# Designing a minibinder against a DUF4258 domain protein

The binder covers a patch of the target where strand meets helix: an exposed strand edge with hydrophobic side chains, and beside it a helix presenting arginines and a phenylalanine. The target is a DUF4258 domain-containing protein from Hyphomicrobiales, and the sequence may be just one domain of it.

Target sequence: MSNILRRVQTLVRSGDYIVSRHGFRELAADDIVAEEALGGIEAAFVVEEYLESRKEPSVLVLQYDRGGRPIHVMWGVPRNAGRPAILVTAYRPAPERWSNDFKRRLK

Starting binder, 84 residues: MPLTKKERIDLAFDKIEEALKDKADEIDFYVNPNGFFIALDGEFAIIVYKTKDGKVKVKLKDERAKESEGEIAEAIEELKKILQ

This is the structural model for those sequences.
Amino acid sequence: MSNILRRVQTLVRSGDYIVSRHGFRELAADDIVAEEALGGIEAAFVVEEYLESRKEPSVLVLQYDRGGRPIHVMWGVPRNAGRPAILVTAYRPAPERWSNDFKRRLK
Amino acid sequence: MPLTKKERIDLAFDKIEEALKDKADEIDFYVNPNGFFIALDGEFAIIVYKTKDGKVKVKLKDERAKESEGEIAEAIEELKKILQ
């Protein structure tokens, strides 16, 4: 399991999270209920990790809403403080940009 | 029509950004159910939050935010009202 994902799960479970201004706009734009993005983190699948950021390593995960539809969520964790978990963005993955299972970026 | 809660938050954030845009290279805004969080250059500088006992508090953690307190006071009061 990803170390970042494990950290995000712990933080979200305890309510120690924030949502970026961009993130809450993206949730609304794609009609994603914030509770579903938060609640799905326990069963999330790691799609990509971005460990090279000096300030905010992050992870892109695949989740499913209550209707079984895929959501991608990007979570960051500040490197120095280790908290809070930051919902950077969320969106419904486009079928033309992602594999059929939404786990792999297409070129 | 009256402003929605989301529109009131966005307006308050815009006022804070305008006041601080020439004082920081990056300004980032965040929300959760208990508060509003503004970072200057990657460090939290303004926090408006509701404590577990229901009180609303404001922390100004950065000298640039403290020096701009008068300019951002109206926006901060609006954010406090939204939490109440």

Every structure and outcome here is computed, with nothing measured in a laboratory.

At the start, the binder's first strand pairs with the target's backbone at Val19 and Arg21, while its first helix meets target Arg21, Phe24 and Arg25. Each design makes substitutions in the incumbent, the best binder so far, and is compared with it. Substituted residues always belong to the binder.

## 1. Lys6 to Phe, Ala73 to Pro

What follows from a ring in the first helix and a proline in the second?

Result: Predicted binding is stronger, and this design becomes the incumbent. Lys6 rests against target Phe24, whereas Phe6 also reaches Arg25 and Ala28. A broad nonpolar ring plausibly suits this helix face. Position 73 makes no lasting target contact either way, though its contribution cannot be separated.

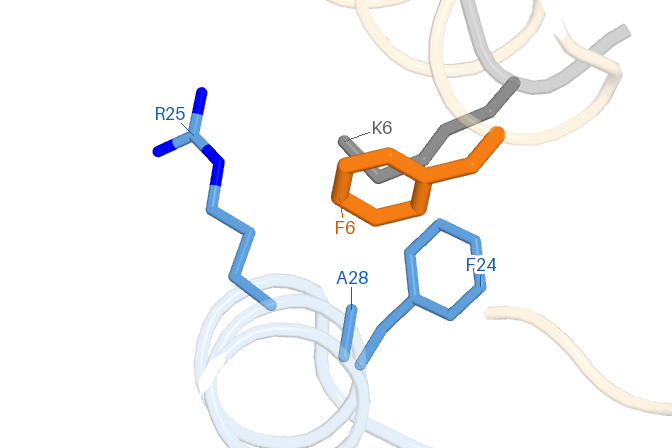
Lys6 to Phe beside target Phe24, Arg25 and Ala28, with the old side chain gray, the new one orange and target residues blue. Only one of the repeated predictions is pictured each time, with dashes for its possible hydrogen bonds; some don't hold up in repeat predictions, and the text doesn't count them.

## 2. Asn32 to Thr, Pro33 to Phe

How does the end of the first strand, with the following loop, respond?

Result: Predicted binding is far weaker. In the incumbent, Asn32 hydrogen-bonds to the backbone of target Tyr17 and touches Tyr17 and Ile18, while Pro33 leans on Tyr17. The new binder cannot be placed reliably. Shorter threonine may miss that bond, or the loop may loosen without proline.

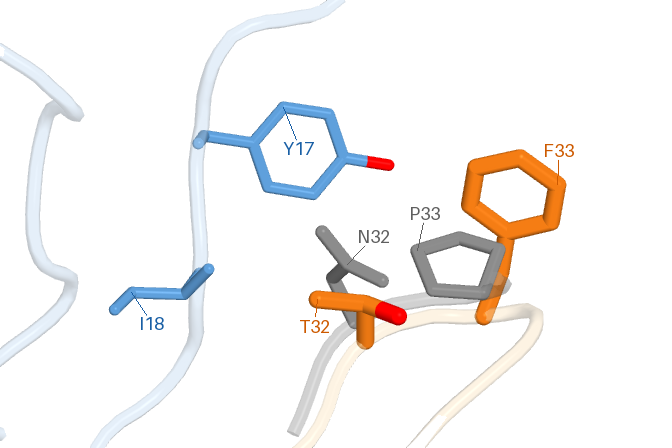
Asn32 to Thr and Pro33 to Phe, near target Tyr17 and Ile18.

## 3. Asn32 to Ile, Phe37 to Thr

What if the first strand gains a nonpolar residue and the second a polar one?

Result: Predicted binding is sharply reduced. Ile32 still touches target Ile18, but its side chain cannot hydrogen-bond and it leaves Tyr17. Thr37 gives up phenylalanine's contact with Ile18, and binder Tyr30 loses target Ile86. Both substitutions thin the interface, so either could be responsible.

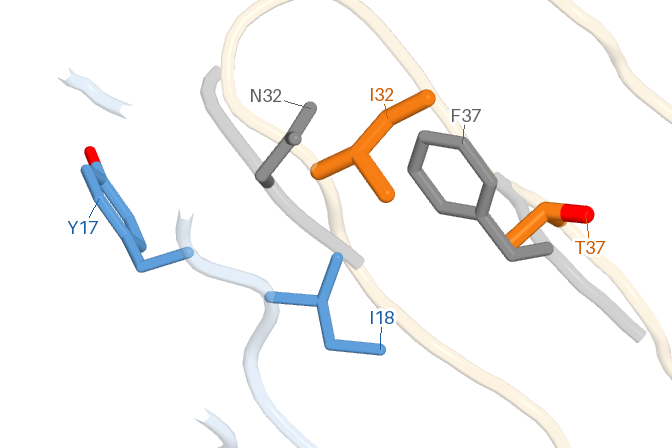
Asn32 to Ile and Phe37 to Thr, near target Tyr17 and Ile18.

## 4. Glu17 to Asp, Pro33 to Tyr

What do a shorter acid in the first helix and a tyrosine in the loop do?

Result: Predicted binding is essentially unchanged, so the incumbent stays. Asp17 loses glutamate's salt bridge to target Arg21. Tyr33 keeps the contact with target Tyr17, touches Gly15 and hydrogen-bonds to its backbone. Gain and loss may cancel, or both may be small.

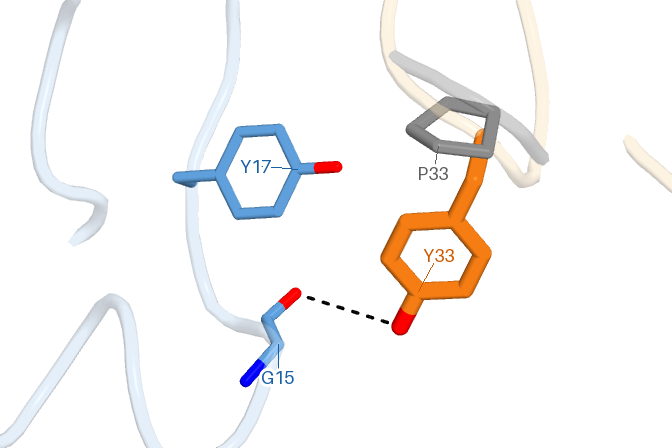
Pro33 to Tyr, near target Gly15 and Tyr17.

## 5. Met1 to Gly, Phe29 to Leu

How does trimming the chain's first residue and a first-strand side chain turn out?

Result: Predicted binding is improved, making this the incumbent. Like phenylalanine, Leu29 lies against target Arg21 and pairs with its backbone. Position 1 has no persistent target contact before or after. Leucine may fit more comfortably, but the contacts do not explain the gain.

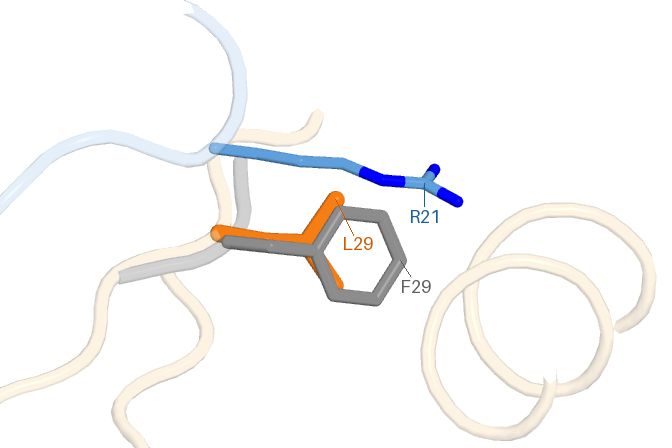
Phe29 to Leu, beside target Arg21.

## 6. Asp10 to Asn, Ser68 to Val

What happens when the first helix loses a charge and the second gains a valine?

Result: Predicted binding is stronger, and both substitutions are carried forward. Asp10 forms salt bridges with target Arg21 and Arg25. Asn10 hydrogen-bonds to them instead and keeps its own backbone bond to Arg21, so a neutral polar partner appears sufficient. Val68, like serine, makes no regular target contact, but could help by stabilizing its helix.

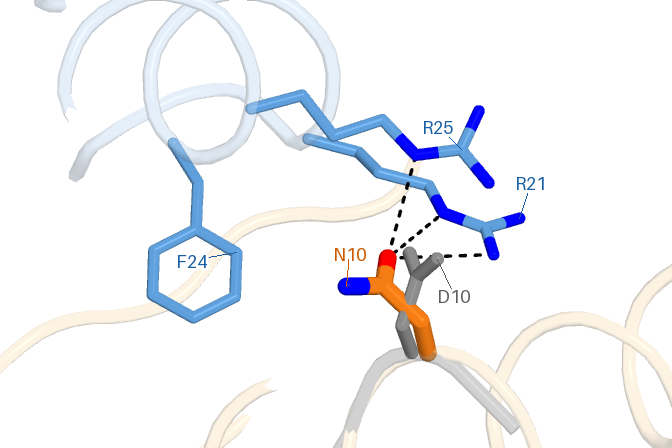
Asp10 to Asn, near target Arg21, Phe24 and Arg25.

## 7. Asn10 to Val, Phe13 to Leu

How do aliphatic side chains fare at these first-helix positions?

Result: The pair leaves predicted binding much weaker. Val10 touches target Arg21 and Phe24 but lacks asparagine's hydrogen bonds, and Leu13 only grazes Arg21, where phenylalanine rested. Binder Phe44 also leaves target Ile18. A new salt bridge from binder Asp14 to target Arg25 apparently cannot compensate.

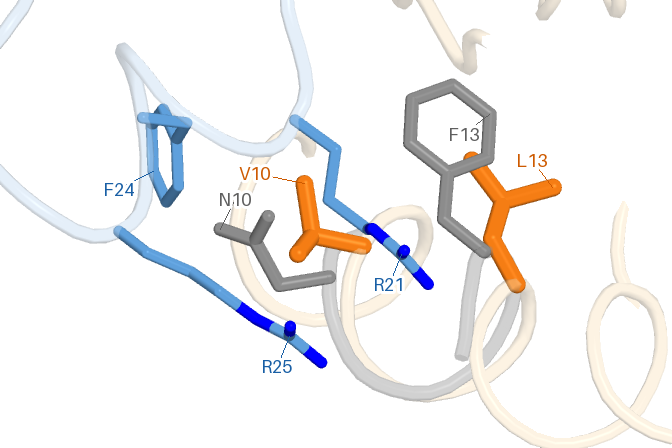
Asn10 to Val and Phe13 to Leu near target Arg21, Phe24 and Arg25, with the old binder overlaid on the new pose.

## 8. Leu29 to Tyr, Val31 to Trp

What comes of adding large rings to the first strand?

Result: Predicted binding is greatly reduced. Backbone pairing survives and Tyr29 still touches target Arg21, but position 31 moves its contact from target Phe24 to Val19. Binder Asn10 loses its bonds to Arg21, and binder Phe6 leaves target Arg25, although binder Asp14 gains a salt bridge there. The bulk may displace the binder's helix.

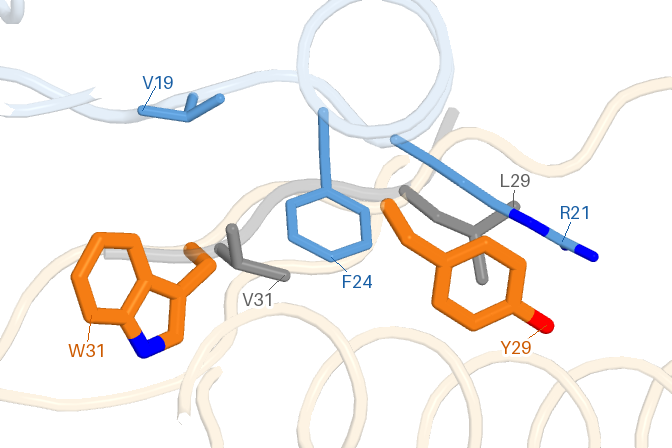
Val31 to Trp and Leu29 to Tyr, near target Val19, Arg21 and Phe24.

## 9. Phe13 to Arg, Val31 to Ile

What about a positive charge in the first helix and a slightly larger strand residue?

Result: Predicted binding is far weaker, with no dependable model of the complex. The incumbent's Phe13 lies against target Arg21, so arginine here could bring like charges together. Ile31 seems the milder change, though it might crowd target Phe24, which valine touches.

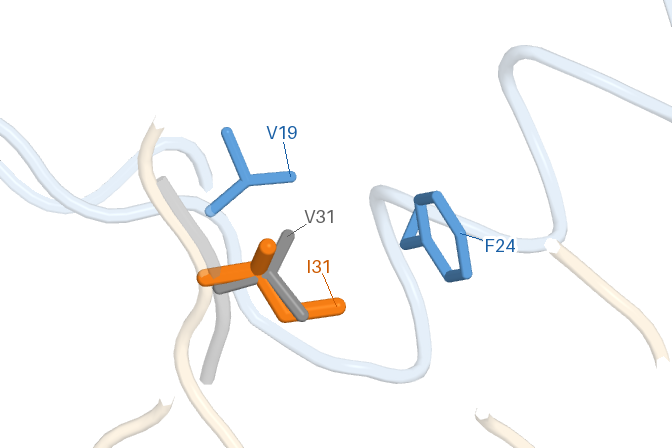
Val31 to Ile near target Val19 and Phe24, with the variant overlaid on the earlier design's pose.

## 10. Leu29 to Trp, Phe44 to Met

What if the first strand gains a ring while the third loses one?

Result: A large drop in predicted binding follows, and the binder's placement is uncertain. Tryptophan may be too big for leucine's spot against target Arg21. Flexible methionine may also cover target Ile18 less well than Phe44 does.

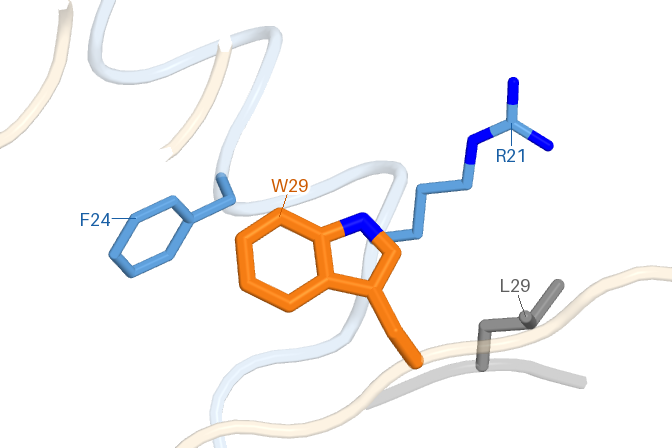
Leu29 to Trp, near target Arg21 and Phe24.

## 11. Phe13 to Trp, Pro33 to Phe

How do larger side chains do in the first helix and the loop?

Result: Predicted binding is much reduced, and no reliable pose emerges. The replaced residues touch target Arg21 and Tyr17, respectively. Since design 4 accommodates a ring at 33, crowding by Trp13 is plausible. Yet Phe33 lacks tyrosine's hydroxyl and also appears in design 2, so it remains suspect.

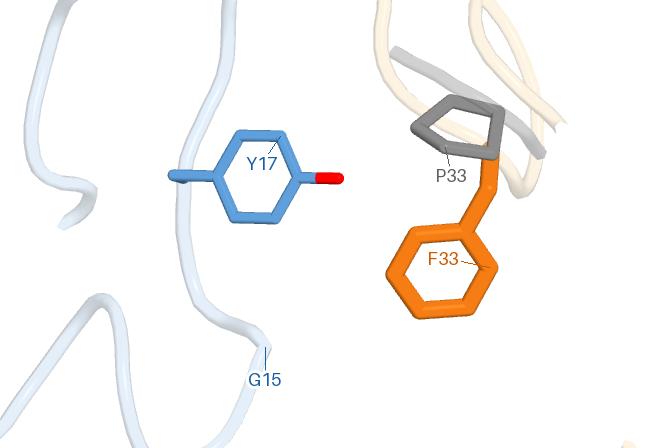
Pro33 to Phe, near target Gly15 and Tyr17.

## 12. Asn10 to Trp, Tyr30 to Met

What follows from moving aromatic bulk from the first strand to the first helix?

Result: Predicted binding becomes far weaker, and the model cannot settle the binder's position. Tyr30 spans target Ile18, Val19, Ser20 and Ile86, a surface that slender methionine may struggle to cover. Tryptophan is unlikely to reproduce Asn10's hydrogen bonds to the target arginines.

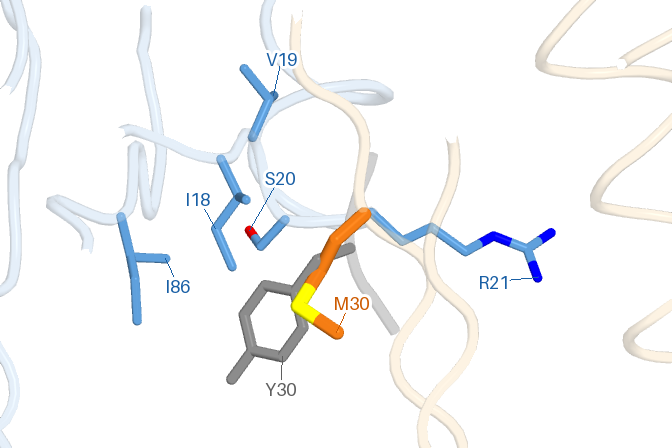
Tyr30 to Met, near target Ile18, Val19, Ser20, Arg21 and Ile86.

## 13. Asp14 to Phe, Tyr30 to Phe

How does phenylalanine serve at these helix and strand positions?

Result: Predicted binding is steeply reduced, and the complex is too uncertain to interpret. Phe14 cannot form aspartate's salt bridge with target Arg21. Phe30 keeps the ring that faces target Ile18 and drops only the hydroxyl, so the lost charge is a plausible, unproven cause.

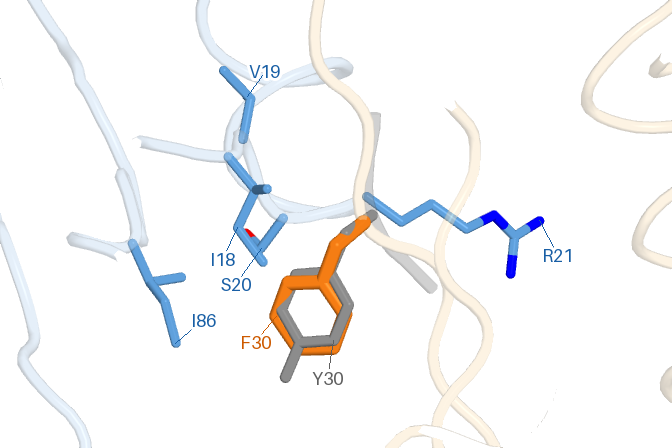
Tyr30 to Phe, near target Ile18, Val19, Ser20, Arg21 and Ile86.

## 14. Asn32 to Gly, Phe44 to Ala

What does shrinking residues in the first and third strands do?

Result: It leaves predicted binding much weaker. Gly32 lacks asparagine's hydrogen bond and merely brushes target Tyr17 and Ile18, while Ala44 no longer holds contact with Ile18. As in design 3, uncovering this part of the target seems costly.

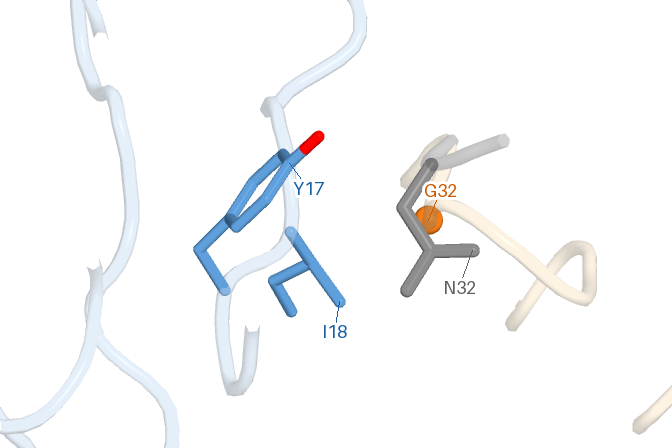
Asn32 to Gly, near target Tyr17 and Ile18.

## 15. Glu26 to Asp, Val31 to Trp

How does a shorter loop acid combine with tryptophan in the first strand?

Result: Predicted binding is weaker. Asp26 preserves the salt bridge to target Arg54. Trp31 still pairs with target Val19 and touches Phe24, adding Arg21, but binder Phe6 loses target Ala28 and binder Ile9 loses Phe24. Tryptophan may again nudge the helix aside; the larger drop in design 8 hints that Tyr29 adds strain.

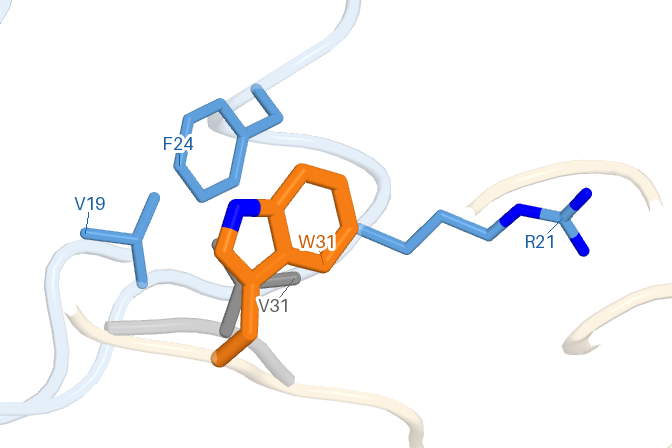
Val31 to Trp, near target Val19, Arg21 and Phe24.

## 16. Glu26 to Val, Val31 to Lys

What if the loop loses a charge and the first strand gains one?

Result: Predicted binding is heavily reduced, with no trustworthy arrangement. Val26 cannot form a salt bridge with target Arg54. Lys31 would put a positive charge where valine meets target Phe24, near Arg21, which is probably unfavorable.

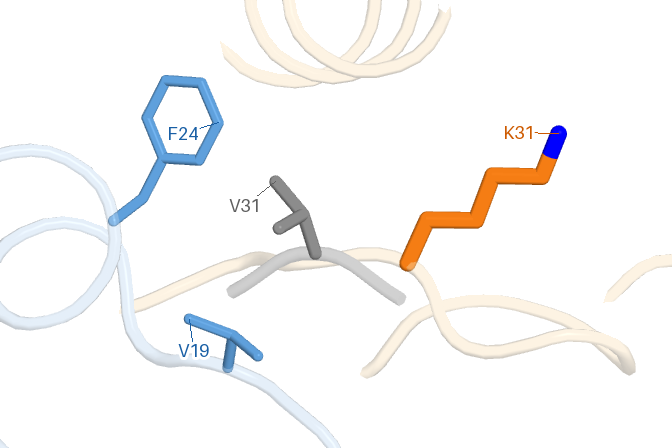
Val31 to Lys, near target Val19 and Phe24.

## 17. Phe6 to Thr, Pro33 to Ile

How do branched side chains fare in the first helix and the loop?

Result: Predicted binding is far weaker. Thr6 keeps target Phe24 but loses Arg25 and Ala28, and Ile33 scarcely meets target Tyr17. Binder Glu26 gains a salt bridge to target Lys55, and binder Val31 now packs against target Val19, but the lost coverage seems to matter more.

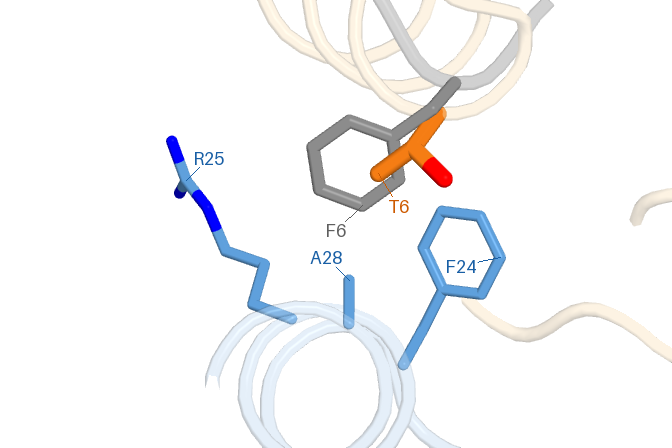
Phe6 to Thr, near target Phe24, Arg25 and Ala28.

## 18. Asp14 to Glu, Phe44 to Gln

What about a longer acid in the first helix and an amide in the third strand?

Result: Predicted binding is greatly reduced, and the binder has no clear placement. Glu14 retains the charge that pairs with target Arg21, though its length may alter the geometry. Polar Gln44 is probably a poorer neighbor than phenylalanine for target Ile18.

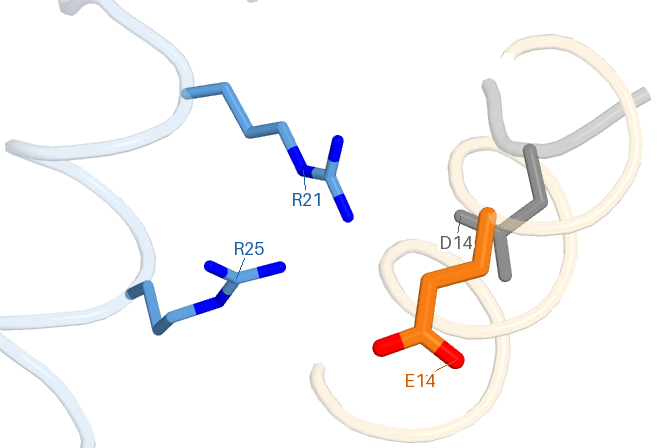
Asp14 to Glu, near target Arg21 and Arg25.

## 19. Leu29 to Tyr, Phe44 to Lys

What comes of tyrosine in the first strand and lysine in the third?

Result: Predicted binding is much weaker, and the pose is unresolved. Tyr29 may crowd target Arg21, while Lys44 would set a charge beside nonpolar target Ile18. Neither effect is isolated.

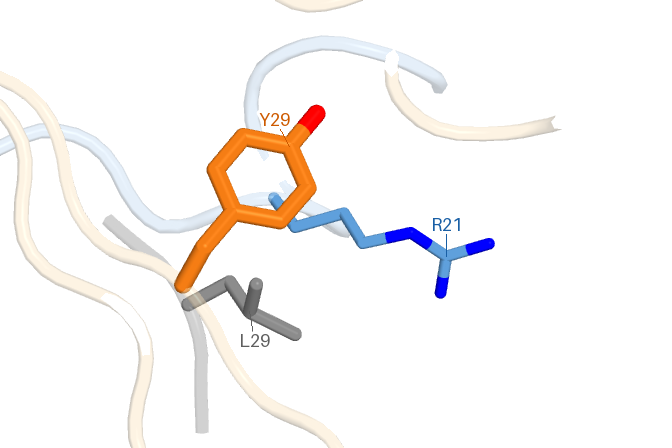
Leu29 to Tyr, beside target Arg21.

## What this target wants from a binder

Design 6 is the overall best, with a confidently modelled interface and far stronger predicted binding than the start. It carries Met1 to Gly, Lys6 to Phe, Asp10 to Asn, Phe29 to Leu, Ser68 to Val and Ala73 to Pro.

Final binder: GPLTKFERINLAFDKIEEALKDKADEIDLYVNPNGFFIALDGEFAIIVYKTKDGKVKVKLKDERAKEVEGEIPEAIEELKKILQ

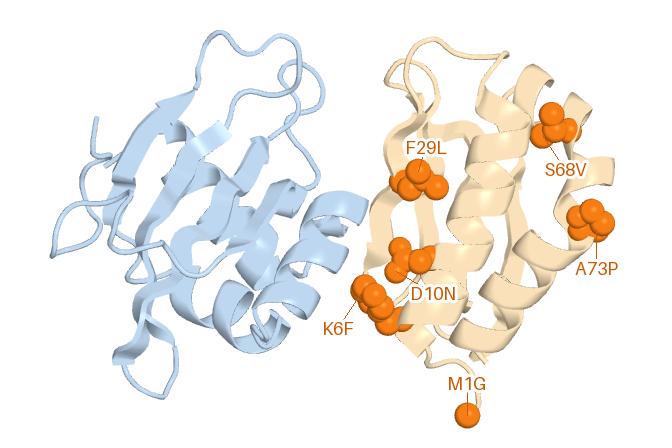
The final complex, with the target pale blue, the binder pale orange and side chains that differ from the start as orange spheres.

Because substitutions come in pairs, single-position preferences are inferences. The predictions favor a binder strand paired with target Val19 and Arg21, with moderate nonpolar side chains at Leu29 and Val31. They favor covering target Ile18 with binder Tyr30, Phe37 and Phe44, while Asn32 bonds to the backbone of target Tyr17. Position 33 accepts proline and apparently tyrosine.

Along the binder's helix, they favor Phe6 across target Phe24, Arg25 and Ala28, compact polar Asn10 between the target arginines, and Phe13 and acidic Asp14 against Arg21. Binder Glu17, Glu26 and Asp28 add salt bridges to target Arg21, Arg54 and Lys55, respectively.

The predictions argue against tyrosine or tryptophan at 29, tryptophan at 31, nonpolar residues at 10, positive charges near target Arg21, and small or polar replacements for the phenylalanines covering target Ile18.